# Mutating an antibody against ribosome hibernation promoting factor

The target is ribosome hibernation promoting factor from the PVC group: MQVSITGRHLNVTDNVKAHVEEKLERCLGVFPRIETIRVILDQEARENVSEVIIQASNHIRVTAKERSENLYDAIDRSIEHAERQMRKERDKVQDHHK

The starting antibody Fv, numbered sequentially along each chain: VH: QVQLQESGPGLVKPSETLSLTCTVSGGFLFKSRILFGWIRQPPGKGLEWIGSIHHNGRTFYNPSLKSRVTISVDTSKNQFSLKMNSMTAADTAVYYCARLFQFNPSSPGGVGNASINYWGQGTLVTVSS VL: QSALTQPPSVSGAPGQRVAISCTGSSANIGAGNIVHWYQQLPRTAPKLLIYGNQFRWSGVPDRFSGSQSGTSASLVITGLQPEDEADYFCQSLDNSLNANVFGTGTKVTVL

All structures and binding effects here are computed, and would need experiments to confirm them.

## Heavy N113S and light S58G

Heavy N113, in CDR-H3, has no lasting target contact, while light S58, in CDR-L2, rests against target R26. Predicted binding is essentially unchanged, so the starting design remains the current lead. The glycine hydrogen-bonds to target R26 through its backbone, perhaps an even trade for the lost packing.

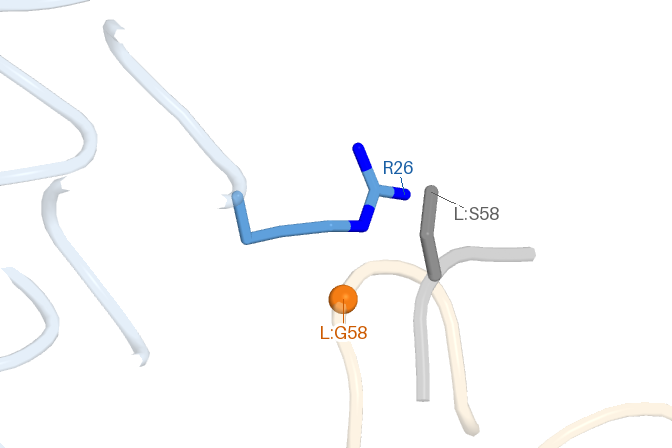
Light S58G beside target R26, with the old side chain in gray, the new residue in orange and the target in blue. In every panel, a dashed line is a polar contact in that particular model; the text follows the consensus of the predictions, so the two can differ.

## Heavy R58N, heavy V111P and light S58G

The same serine beside target R26 becomes glycine, alongside mutations at two noncontacting positions in CDR-H2 and CDR-H3. This mutant is predicted to bind more tightly and becomes the current lead. Light G58 only grazes target R26, and neither new heavy residue engages the target, so contacts do not explain the gain.

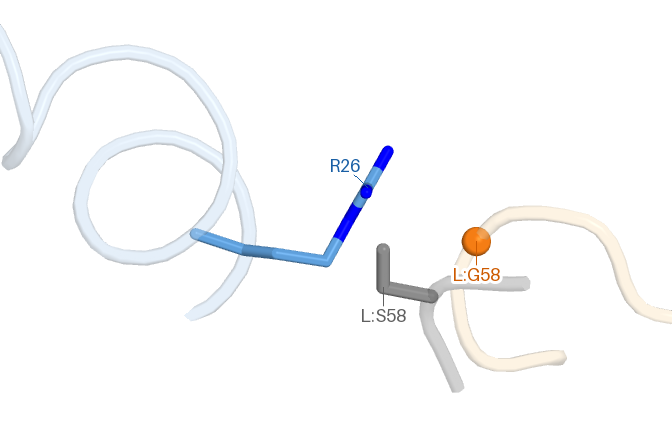
Light S58G with target R26.

## Heavy L29I, heavy F30D and light I34F

In CDR-H1, heavy L29 lies against target M1, L24, E25, L28 and G29, and heavy F30 against target V3, E21, L24 and E25. Both backbones hydrogen-bond to target E25. Light I34 has no regular partner.

The mutant is predicted to bind far more weakly, with no reliable binding pose. One plausible cause is placing aspartate among hydrophobic and acidic side chains.

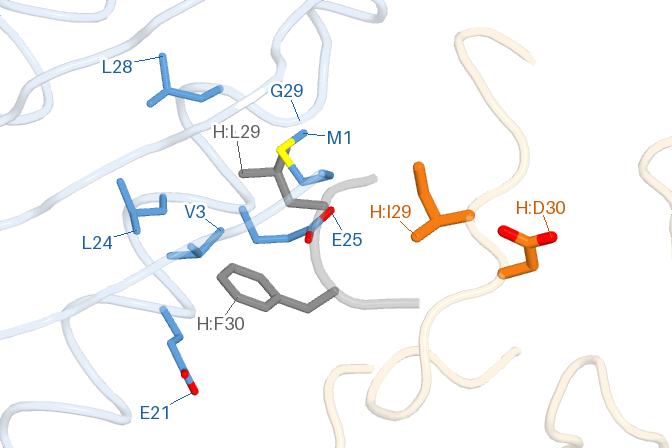
Heavy L29I and F30D overlaid on the lead's pose, near target M1, V3, E21, L24, E25 and L28.

## Heavy S32N and G110R

Neither heavy S32 in CDR-H1 nor heavy G110 in CDR-H3 consistently touches the target. Tighter binding is predicted, and both mutations join the current lead. The new residues also lack steady contacts, but heavy R33 now reaches target A18, suggesting an indirect effect on loop shape.

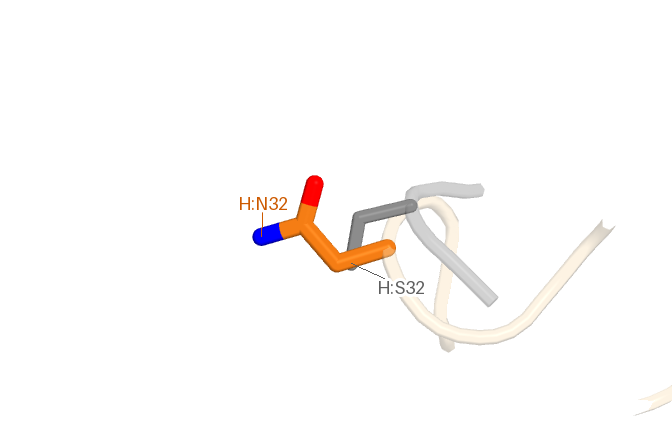
Heavy S32N, with no target residue near enough to draw.

## Heavy R99V and S115R

In CDR-H3, heavy R99 forms a salt bridge with target E25, and heavy S115 hydrogen-bonds to target E22. Predicted binding is much weaker, and no dependable pose emerges. Valine cannot keep the salt bridge, and arginine may be too large for the serine's place despite its suitable charge.

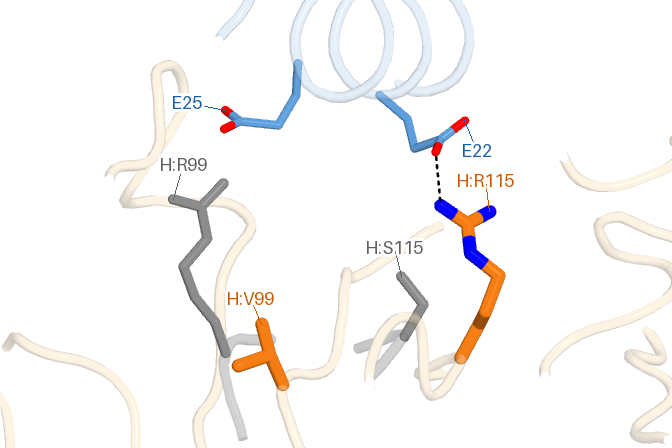
Heavy S115R and R99V with target E22 and E25.

## Heavy F103I, heavy Y118D and light Y51H

Heavy F103 covers target A18, and heavy Y118 brushes target R26. Light Y51, a framework residue, leans on target H19 and E22 and hydrogen-bonds to the histidine.

This combination is predicted to bind far more weakly, leaving its placement uncertain. Smaller side chains and an added negative charge near an acidic helix could both contribute.

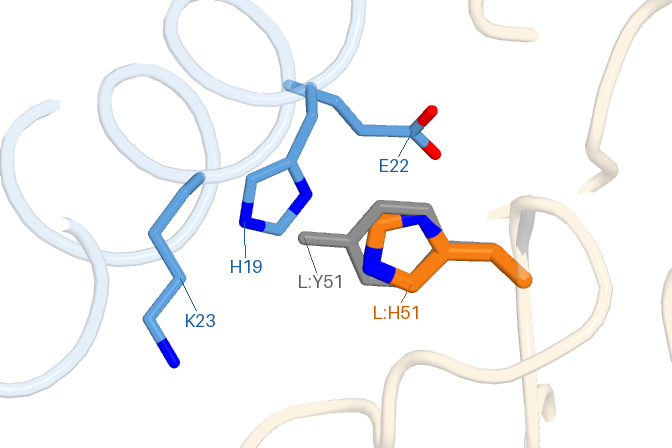
Light Y51H overlaid on the lead's pose, with target H19, E22 and K23.

## Heavy F30Y, light Y51L and light F55Y

Three aromatics change: heavy F30 beside target V3 and L24, light Y51 beside target H19 and E22, and light F55 against target H19 and Y72. Predicted affinity falls sharply, with no convincing pose. Light Y51 is replaced in both this mutant and the previous one, so its ring and hydroxyl may matter, though neither isolates it.

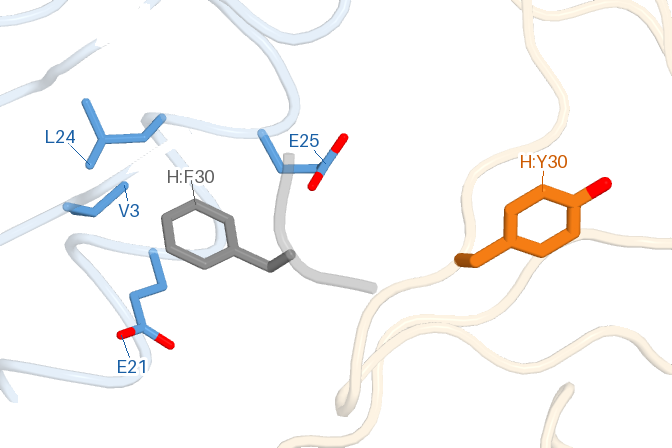
Heavy F30Y overlaid on the lead's pose, with target V3, E21, L24 and E25.

## Heavy S115D

Here only the serine that hydrogen-bonds to target E22 changes. The mutant is predicted to bind much more weakly and cannot be reliably placed. Aspartate probably replaces a hydrogen-bond donor with a charge that repels the glutamate.

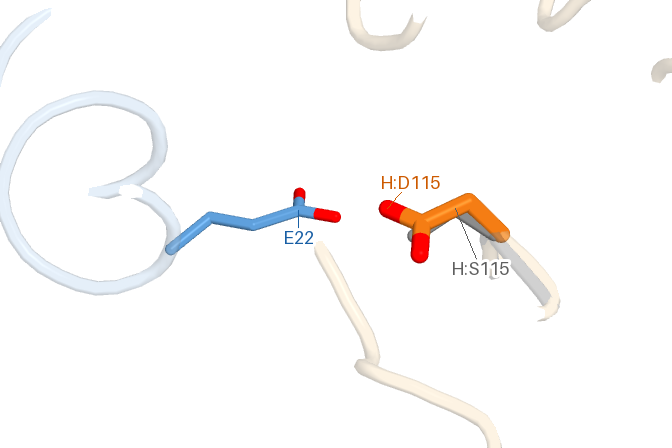
Heavy S115D overlaid on the lead's pose, beside target E22.

## Heavy F103I and light F55L

Heavy F103 touches target A18, while light F55 touches target H19 and Y72. Weaker binding is predicted. Both replacements keep those partners, but target E22 loses its hydrogen bond to heavy S115, gaining one to light Y51 and contact with light W57. The broad rings may fill this interface better than branched side chains.

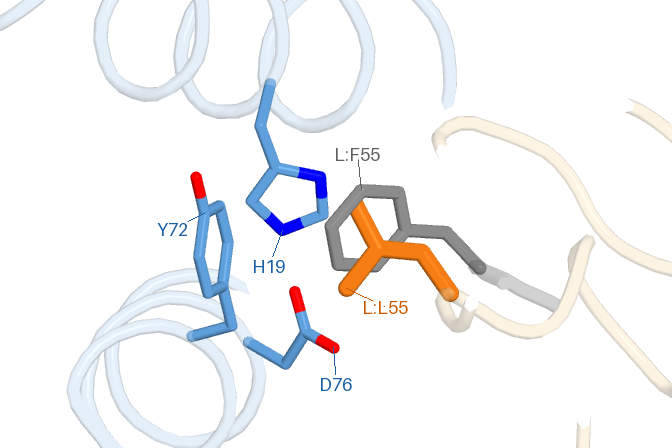
Light F55L with target H19, Y72 and D76.

## Heavy R99K and F101I

Heavy R99 pairs with target E25, and heavy F101 spans target E21, E22 and E25. The prediction is far weaker binding, without a trustworthy pose. Keeping the positive charge is not enough here: arginine's geometry, the ring's flat surface or both may be needed.

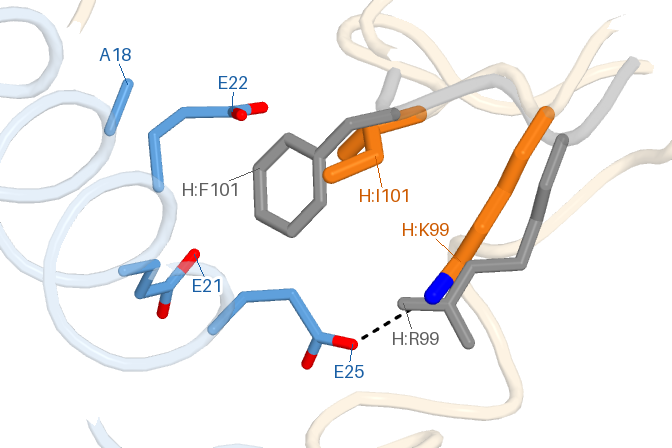
Heavy F101I and R99K with target A18, E21, E22 and E25.

## Heavy L29R, heavy F101K and light F55H

Heavy L29 occupies the patch around target M1 and L28, heavy F101 covers the target's glutamates, and light F55 meets target H19 and Y72. The mutant is predicted to bind more weakly.

Heavy R29 touches target M1 and P32 and hydrogen-bonds to the backbone of target F31 and I34. Heavy K101 forms salt bridges with target E21 and E22, and light H55 keeps the old partners. However, heavy F30 and S115 lose their hydrogen bonds, while heavy R33 stops packing against target E21 and pairs with target D14, close to the positive target K17. The new polar contacts seem not to repay this disruption.

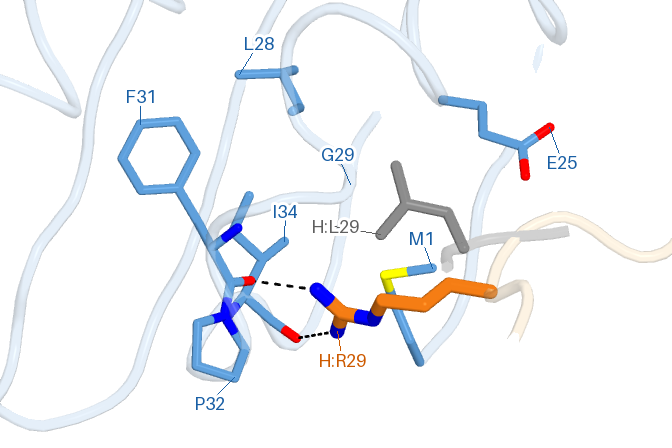
Heavy L29R with target M1, E25, L28, F31, P32 and I34.

## Light I34V

Light I34, in CDR-L1, makes no persistent target contact. Trimmed to valine, it gives a mutant predicted to bind more tightly, which becomes the current lead. Valine has no steady partner either, so the contacts offer no explanation.

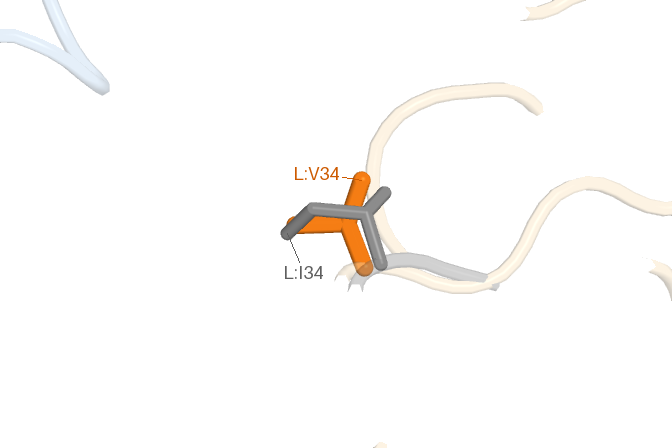
Light I34V, with no target residue within drawing range.

## Light G58K

The backbone of light G58 hydrogen-bonds to target R26. With lysine there, predicted binding weakens. The new side chain lies along target R26 and forms a salt bridge with target E83, but repulsion from nearby target R26 and R87 may outweigh that.

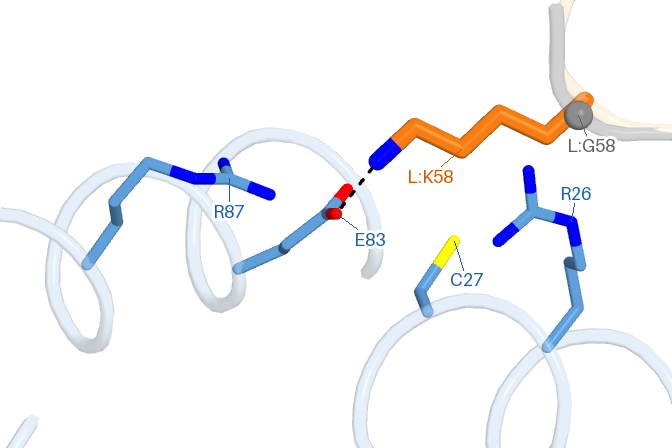
Light G58K with target R26, C27, E83 and R87.

## Heavy R33Y, S115V and N117Y

Heavy R33 touches target A18 and forms a salt bridge with target E21, while heavy S115 and N117 hydrogen-bond to target E22. This mutant is predicted to bind far more weakly, and its pose is unresolved. Stripping both glutamates of these polar partners is a likely cause.

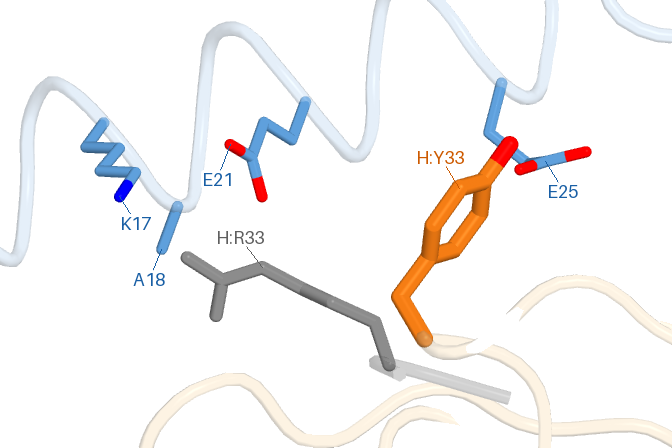
Heavy R33Y overlaid on the lead's pose, with target K17, A18, E21 and E25.

## Heavy F30I

Heavy F30 nestles against target V3, E21, L24 and E25. The isoleucine mutant is predicted to bind more tightly and takes over as the current lead. It retains packing with target V3 and E21 and the backbone hydrogen bond to target E25. Although it touches less, a compact hydrophobic side chain may fit more comfortably.

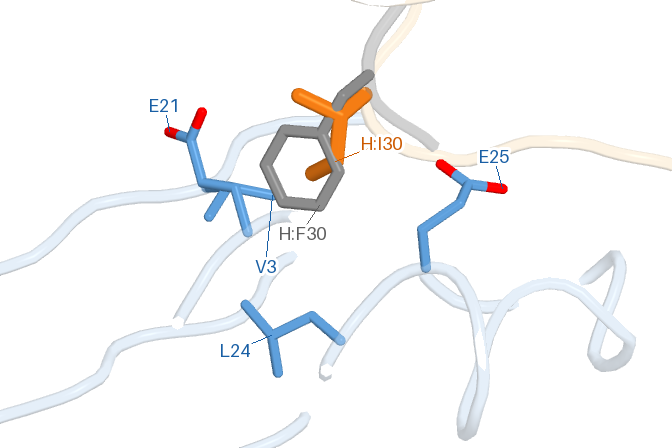
Heavy F30I with target V3, E21, L24 and E25.

## Heavy I30F, F60Y and N113S

Heavy I30 sits against target V3 and E21, whereas heavy F60 and N113 have no stable contacts. Binding is predicted to weaken. The restored ring again packs against target L24 and E25, and the other two positions stay unengaged. This fits a preference for isoleucine, though the accompanying mutations could contribute.

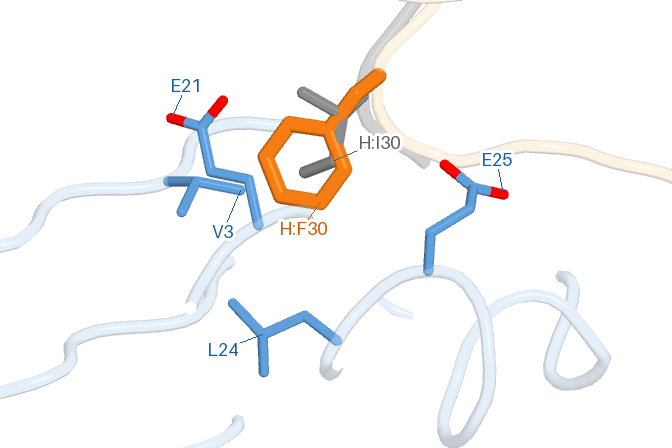
Heavy I30F with target V3, E21, L24 and E25.

## Heavy Q102A

Heavy Q102 lies between two contacting CDR-H3 phenylalanines but has no steady partner itself. Predicted binding stays about the same, and the mutation is not kept. Alanine adds no contact, and light G58 loses its hydrogen bond to target R26, suggesting that this bond contributes little.

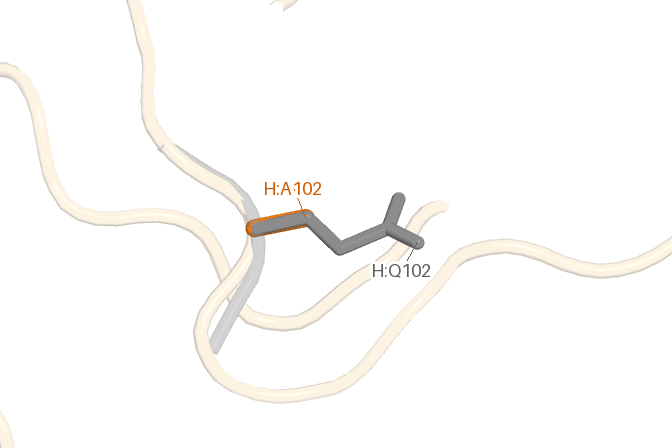
Heavy Q102A, with no target residue close enough to show.

## The final design and what the target wants

The best design carries heavy F30I, S32N, R58N, G110R and V111P, plus light I34V and S58G. It has a confidently modelled interface and is predicted to bind far more tightly than the starting antibody.

Its sequence: VH: QVQLQESGPGLVKPSETLSLTCTVSGGFLIKNRILFGWIRQPPGKGLEWIGSIHHNGNTFYNPSLKSRVTISVDTSKNQFSLKMNSMTAADTAVYYCARLFQFNPSSPGRPGNASINYWGQGTLVTVSS VL: QSALTQPPSVSGAPGQRVAISCTGSSANIGAGNVVHWYQQLPRTAPKLLIYGNQFRWGGVPDRFSGSQSGTSASLVITGLQPEDEADYFCQSLDNSLNANVFGTGTKVTVL

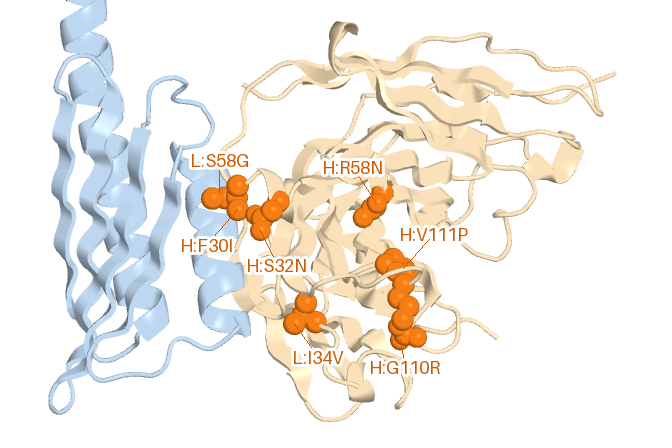
The final complex, with the target in pale blue, the binder in pale orange and mutated side chains as orange spheres.

The predictions favor a binder that complements the helix bearing target E21, E22 and E25. That means arginines at heavy 33 and 99 for salt bridges, small neutral hydrogen-bond donors at heavy 115 and 117, and phenylalanine at heavy 101 across the glutamates.

Around this center, they favor leucine at heavy 29 and isoleucine at heavy 30, with both backbones bonded to target E25. Aromatics suit heavy 103 against target A18, light 51 against target H19, and light 55 against target H19 and Y72. Target R26 accommodates light W57, which is never varied, and a small residue at light 58. Many of these preferences rest on combined mutations, and several predicted gains involve positions without steady target contact.

The predictions argue against negative charge beside target E22, positive charge beside target R26 and R87, and trading hydrophobic packing for charged side chains, even when new salt bridges form.